# A nanobody against the strand face of GrlR

The target was GrlR from Bradyrhizobium, annotated as a negative regulator of type III secretion; the sequence used may be just one domain. Its site was a face of β-strands bordered by loops and the N-terminus, mixing hydrophobic and charged side chains.

Target sequence: MVFREAASMLVNGKYAAWFRTPLGEGTGTIILRDGNVSGTDTVMAYSGSYRQDGDDFSAEIAVTRHSAGQLSVFGIDDVDIALTGKSTGLTASCRGRSKQPPGMAFDATIIRMAD

Starting nanobody: QVQLQESGGGLVQAGGSLRLSCAASGSIISNYILGWYRQAPGKEREFVAGITNVRLTVYADSVKGRFTISRDNDTVYLQMNSLKPEDTAVYYCAAFPGFTSKEITPYQYWGQGTQVTVSS

Predicted starting complex, target first:
Amino acid sequence: MVFREAASMLVNGKYAAWFRTPLGEGTGTIILRDGNVSGTDTVMAYSGSYRQDGDDFSAEIAVTRHSAGQLSVFGIDDVDIALTGKSTGLTASCRGRSKQPPGMAFDATIIRMAD
Amino acid sequence: QVQLQESGGGLVQAGGSLRLSCAASGSIISNYILGWYRQAPGKEREFVAGITNVRLTVYADSVKGRFTISRDNDTVYLQMNSLKPEDTAVYYCAAFPGFTSKEITPYQYWGQGTQVTVSS
């Protein structure tokens, strides 16, 4: 073991994302910057805001289709998600639910990529 | 506790291939995302690739199309093709919490690293 990450707030940067809903799992890339979230997967774009208090993380994310193709893990083209999670250095694990449509579970893990 | 142990590093000419392996000793990290980071001398550690237990993958842009991550239970592999001198680095296996219970698992796990050197 060369080093071990301490619990800390997420820094601005690019993050690899893995996520799932009851309809499936997917991957994407997001950017966190000064309370703003932006990102994409192969068919959907993500935008919104996040807040941190210590290792507590919360976010409000709008998800919209950017390309024709297969159905997303949400099954519809426009989704609003509220999520909360914990960060541990390079990563955060998040859980949430869609607001529109109501009640679809959403889980995600993000991992910091190089700057 | 859990340890990750890398193998398969070495010296290779540009254009060549290497395959790295990483195995967990004494434990199961079935719900973790497993992956690879690398660090060249004088540079910050950077993400290379990651994979879930259902084999969903993410790659850094610099390695897409050349590197393939794969996973068999708690062993993760990195097939590195078309190697370039800029791929020279110590490669670290890593394990990160995945989609686990309502509580975040407390720790990330890191291997000791394996040197990859690509000569021109």
């Amino acid at each position: 073991m060369v080093f071990r990450e301490a619990a800390s707030m997420l820094v601005n940067g690019k993050y690899a994302a893995w996520f799932r809903t009851p309809l499936g799992e997917g991957t994407g890339t997001i950017i966190l910057r000064d309370g703003n979230v932006s990102g994409t997967d192969t068919v959907m774009a993500y935008s919104g805001s996040y807040r941190q208090d210590g290792d507590d993380f919360s976010a409000e994310i709008a998800v919209t289709r950017h390309s024709a193709g297969q159905l997303s893990v949400f099954g519809i083209d426009d989704v609003d998600i509220a999520l909360t999670g914990k960060s541990t250095g390079l990563t955060a694990s998040c859980r949430g639910r869609s607001k529109q449509p109501p009640g679809m579970a959403f889980d995600a893990t993000i991992i910091r990529m190089a700057d | 506790q859990v340890q990750l142990q890398e193998s398969g590093g070495g010296l290779v000419q540009a254009g060549g291939s290497l395959r790295l392996s990483c195995a967990a000793s004494g434990s199961i990290i079935s719900n973790y995302i497993l992956g690879w980071y690398r660090q060249a001398p004088g540079k910050e550690r950077e993400f290379v690739a990651g994979i879930t237990n259902v084999r969903l993958t993410v790659y850094a842009d610099s390695v897409k199309g050349r590197f393939t991550i794969s996973r068999d239970n708690d062993t993760v592999y990195l097939q590195m093709n078309s190697l370039k001198p800029e791929d020279t680095a110590v490669y670290y296996c890593a394990a990160f919490p995945g989609f686990t219970s309502k509580e975040i698992t407390p720790y990330q796990y890191w291997g000791q690293g394996t040197q990859v050197t690509v000569s021109s």

Both chains are numbered sequentially, without an antibody numbering scheme. All structures and outcomes here are computed predictions, untested by experiment. Each round mutated the best nanobody so far, called the parent, and was compared with it.

## The CDR2 and CDR3 contacts

Round 1 made L56F in CDR2. The nanobody's Leu56 lay against the target's Glu25, Gly26 and Thr27, and its backbone hydrogen-bonded to the target's Trp18. Predicted affinity was lower, and the variant could not be placed reliably, so its contacts were unknown. A rigid ring may have fitted this strand surface poorly.

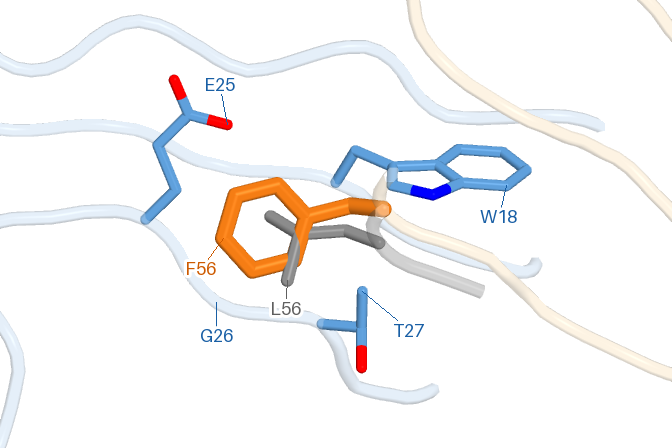
L56F beside the target's Trp18, Glu25, Gly26 and Thr27, with the old side chain gray, the new one orange and target residues blue. Each close-up shows one of several predicted models, with close polar atoms joined by dashes; the text goes by what most predictions agree on, which may be fewer bonds.

Round 2 turned to CDR3 with F99Q. Phe99 rested on the target's Trp18, Phe19, Arg20, Asp107 and Ala108, with a backbone hydrogen bond to Arg20. Computed binding went down, and no dependable pose emerged. Flexible, polar glutamine probably could not replace the ring's broad face.

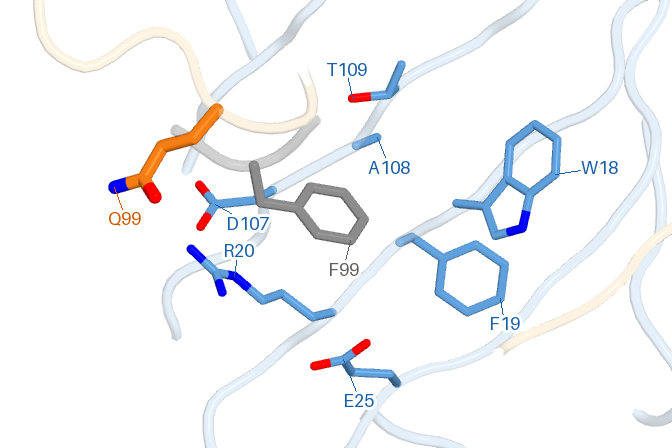
F99Q, laid onto the parent's pose, near the target's Trp18, Phe19, Arg20 and Asp107.

In round 3, Q108N shortened a CDR3 residue that touched the target's Glu5. This was predicted to impair binding and left the pose uncertain. Asparagine keeps the amide but is one methylene shorter, so reach may have mattered.

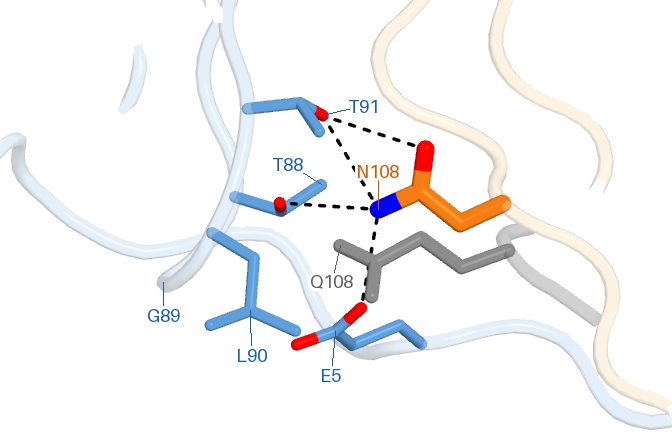
Q108N with the target's Glu5, Thr88, Leu90 and Thr91.

Round 4 tried L56I, again replacing the leucine that lay along target residues Glu25 to Thr27. The mutation was expected to hurt, and the model found no convincing placement. Isoleucine matches leucine in size but branches nearer the backbone. Together with the phenylalanine result, this suggested that shape mattered beyond hydrophobicity.

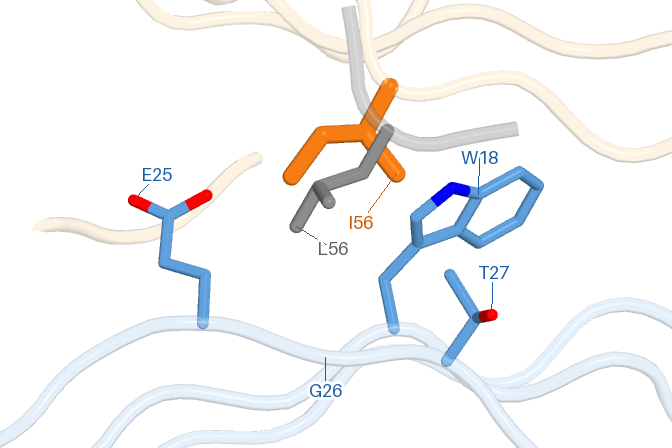
L56I next to the target's Trp18, Glu25, Gly26 and Thr27.

Round 5 brought I104V to CDR3, where Ile104 leaned on the target's Lys86. Predicted affinity fell, with no trustworthy pose to inspect. Valine may have been too short for this position.

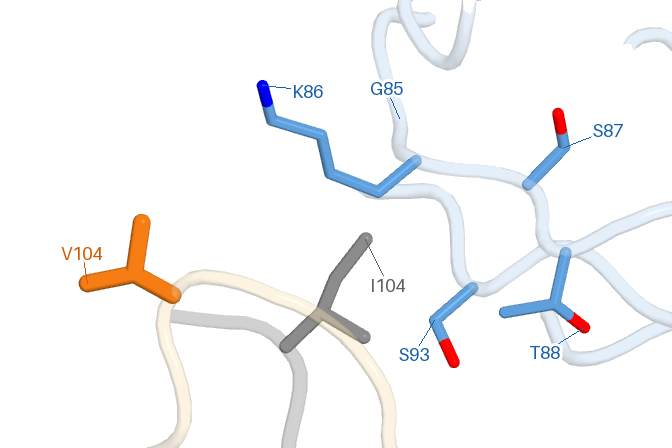
I104V near the target's Lys86, Ser87, Thr88 and Ser93.

Round 6 combined F96Y and F99N. The nanobody's Phe96 contacted the target's Thr91 and Ile111, while Phe99 covered the patch around the target's Trp18 and Arg20. The pair was predicted to impair binding, and the pose was unresolved. Losing the ring at 99 would echo round 2, but the two mutations could not be judged separately.

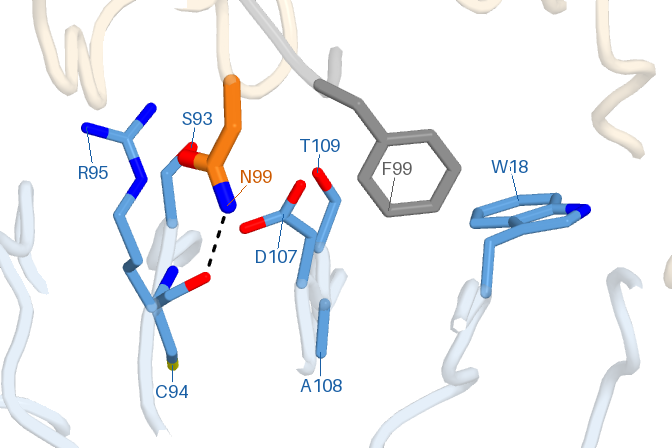
F99N with the target's Trp18, Arg95, Asp107 and Thr109.

Round 7 introduced V58P at a CDR2 valine touching the target's Ala16, Trp18 and Thr27. Computed binding dropped, and the variant had no reliable placement. Proline lacks a backbone NH and restricts the chain, so it may have distorted this stretch. The starting nanobody remained the parent.

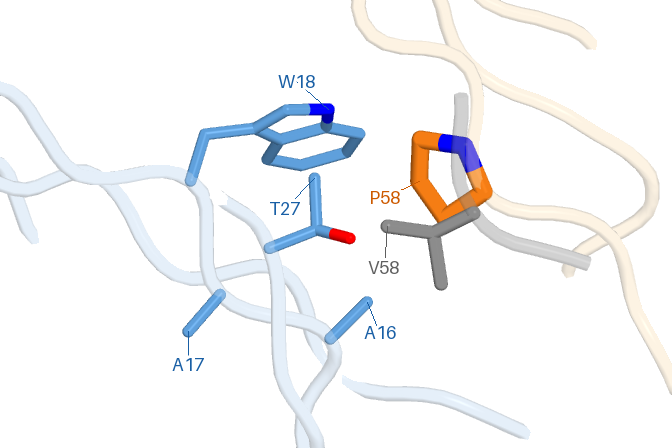
V58P facing the target's Ala16, Ala17, Trp18 and Thr27.

Round 8 made F99Y, adding a hydroxyl to the ring that sat on the target's Trp18, Phe19, Arg20, Asp107 and Ala108. Predicted affinity was higher. Tyr99 kept those contacts and also reached the target's Glu25, forming a hydrogen bond. Its backbone bond switched from the target's Arg20 to Thr109, and the nanobody's Pro106 gained contact with the target's Ser87. Tyrosine probably suited the patch by preserving the flat surface while offering a donor to the nearby carboxylate. F99Y was carried forward.

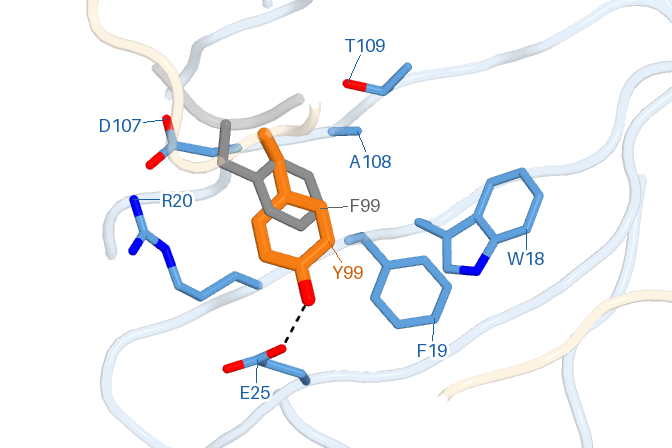
F99Y among the target's Trp18, Phe19, Arg20, Glu25 and Thr109.

## The margins of CDR3 and the CDR2 leucine

Round 9 paired G98A with I104Y. The nanobody's Gly98 only grazed the target's Thr109, and Ile104 met the target's Lys86. Computed binding went down sharply, and no credible pose remained. A methyl group at 98 could have strained the loop, or a ring at 104 could have crowded it; this round could not distinguish them.

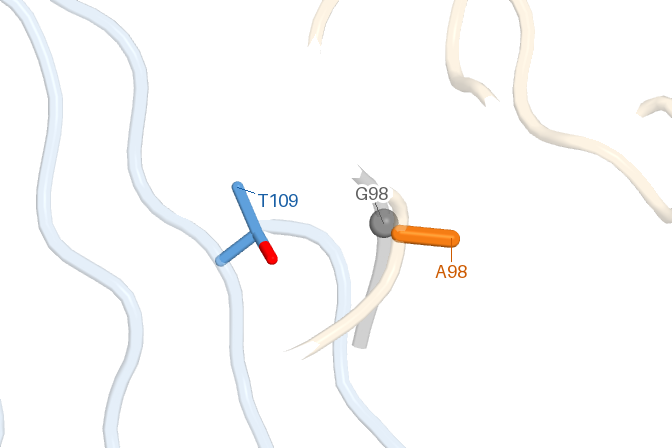
G98A, laid onto the parent's pose, beside the target's Thr109.

In round 10, S101N replaced a CDR3 serine in marginal contact with the target's Arg95. It was expected to hurt binding, and its placement was uncertain. So faint an original contact did not explain the loss.

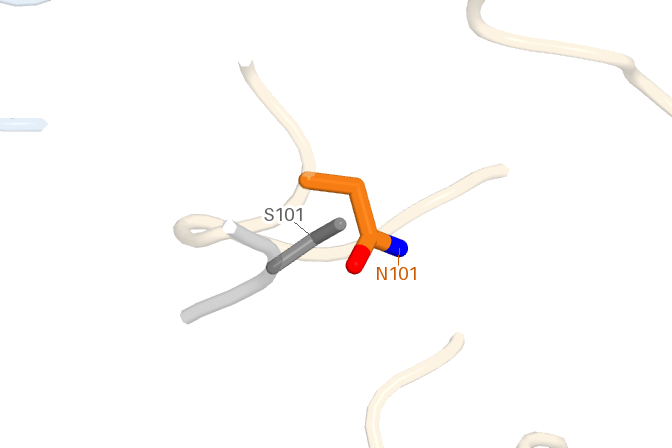
S101N, laid onto the parent's pose, with no target residue close enough to be drawn.

Round 11 tested L56F in the parent carrying Tyr99. Leu56 still ran along the target's Glu25 to Thr27, with its backbone bonded to Trp18. Predicted affinity was far lower, again without a dependable pose. The ring apparently fitted poorly in both backgrounds.

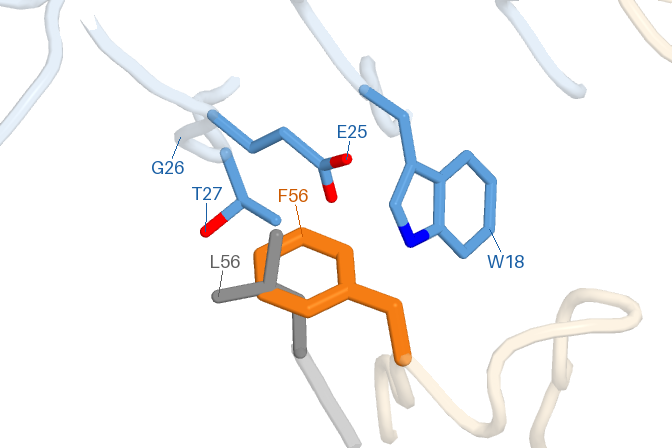
L56F with the target's Trp18, Glu25, Gly26 and Thr27.

Round 12 made Y107F, removing the hydroxyl from a CDR3 tyrosine that lay against the target's Arg4. This was predicted to impair binding severely, and the model could not settle on a pose. The hydroxyl may have suited the polar surroundings or supported the loop, but no hydrogen bond to the target accounted for so large an effect.

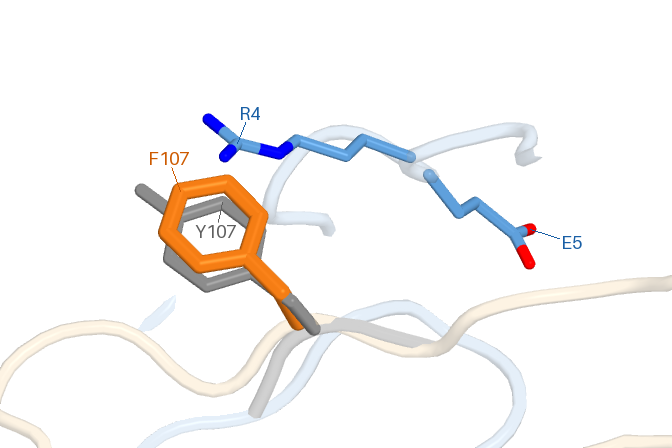
Y107F near the target's Arg4 and Glu5.

Round 13 tried I104L, moving the branch point of the side chain resting on the target's Lys86. Computed binding went up. Leu104 itself only brushed Lys86. The backbone of the nanobody's Pro106 gained a hydrogen bond to the target's Thr88, while its Gln108 lost both contact and a hydrogen bond with the target's Glu5. The benefit may therefore have been indirect: leucine, unlike β-branched isoleucine and valine, perhaps let the loop settle differently. The parent now carried F99Y and I104L.

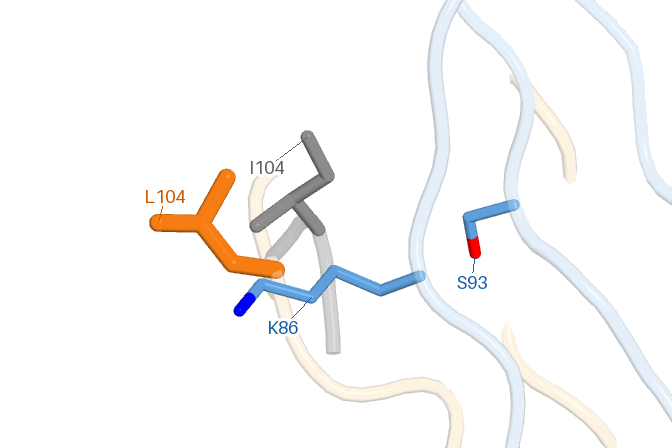
I104L beside the target's Lys86 and Ser93.

## Around the target's Trp18, Glu25 and Thr109

Round 14 made Y99F. The parent's Tyr99 covered the patch around the target's Trp18, hydrogen-bonded to Glu25, and made backbone bonds to the target's Arg95 and Thr109. Predicted affinity fell steeply, and the pose became unreliable. Since only the hydroxyl was removed, this supported the inference that its bond to Glu25 mattered.

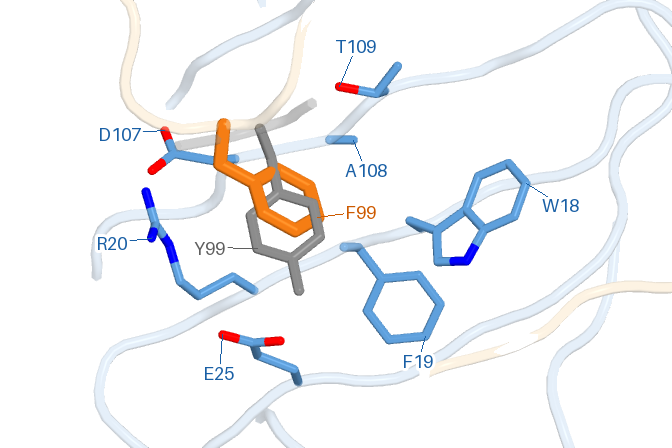
Y99F with the target's Trp18, Arg20, Glu25 and Asp107.

Round 15 placed G98S at the CDR3 glycine that lightly touched the target's Arg95 and Thr109. The mutation was expected to hurt. Ser98 made only faint contact with the target's Ser93 and Thr109, and the nanobody's Pro106 came away from the target's Ser87 and Thr91. A side chain here probably shifted the loop while adding little, which was also compatible with the paired alanine result.

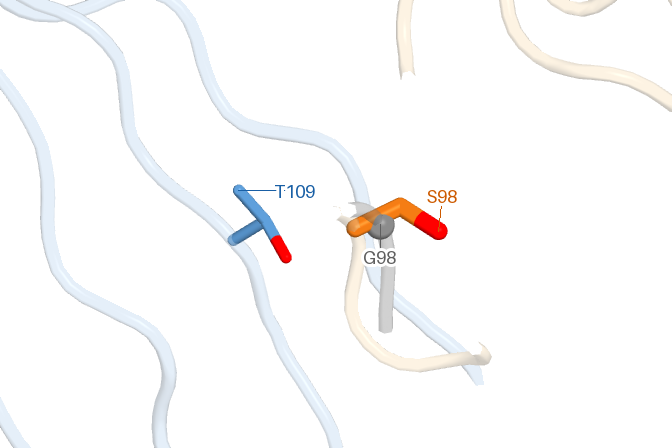
G98S next to the target's Thr109.

Round 16 combined T52N and N53R in CDR2. Thr52 touched the target's Trp18, whereas Asn53 had no consistent partner. Together they were predicted to improve binding. Asn52 stayed against Trp18 and added a hydrogen bond to the target's Glu25, which Arg53 only skimmed. An amide donor and a positive charge both plausibly suited that carboxylate, although neither mutation was tested alone.

Elsewhere, the nanobody's Phe96 gained contact with the target's Leu90, and Tyr99 bonded to the backbone of the target's Phe19. The nanobody's Phe47 left Trp18, and its Pro97 and Tyr99 lost their backbone bonds to Thr109. Both mutations were kept.

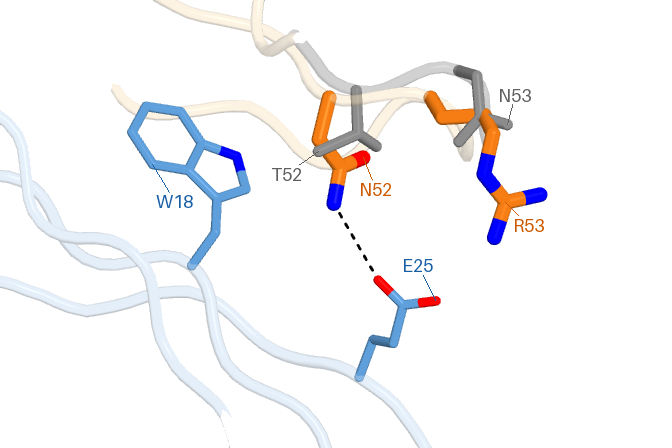
T52N and N53R with the target's Trp18 and Glu25.

## The whole interface

The best design carried T52N, N53R, F99Y and I104L. Its predicted affinity was far higher than that of the starting nanobody, and its interface was modelled with confidence.

Final nanobody: QVQLQESGGGLVQAGGSLRLSCAASGSIISNYILGWYRQAPGKEREFVAGINRVRLTVYADSVKGRFTISRDNDTVYLQMNSLKPEDTAVYYCAAFPGYTSKELTPYQYWGQGTQVTVSS

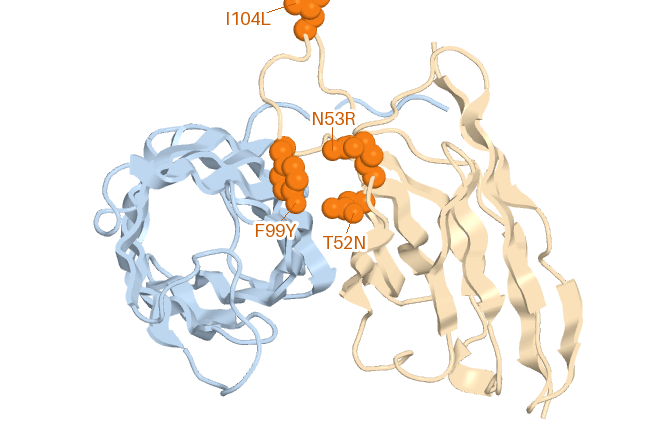
The final complex, with the target pale blue, the nanobody pale orange and the side chains that differ from the start as orange spheres.

The predictions favored a binder that surrounded the target's Trp18, here with Ile33, Asn52, Leu56, Val58 and Tyr99, and offered hydrogen-bond donors to the neighboring Glu25. The clearest preference was tyrosine at 99, supplying both a ring and a donor. Leucine was favored at 56 and 104, valine at 58, and asparagine at 52 together with arginine at 53.

The nanobody's Phe96 and Trp110 covered the target's Leu90, Phe47 met the target's Met113, and Asp61 formed a salt bridge with the target's Lys14, though none of these was mutated alone. Around CDR3, the predictions favored keeping Gly98, whose backbone bonded to the target's Thr109, along with Ser101, Tyr107 and Gln108. They argued against phenylalanine or isoleucine at 56, proline at 58, a side chain at 98, shortening residue 104 or 108, and losing the ring at 99 or the hydroxyl at 99 or 107.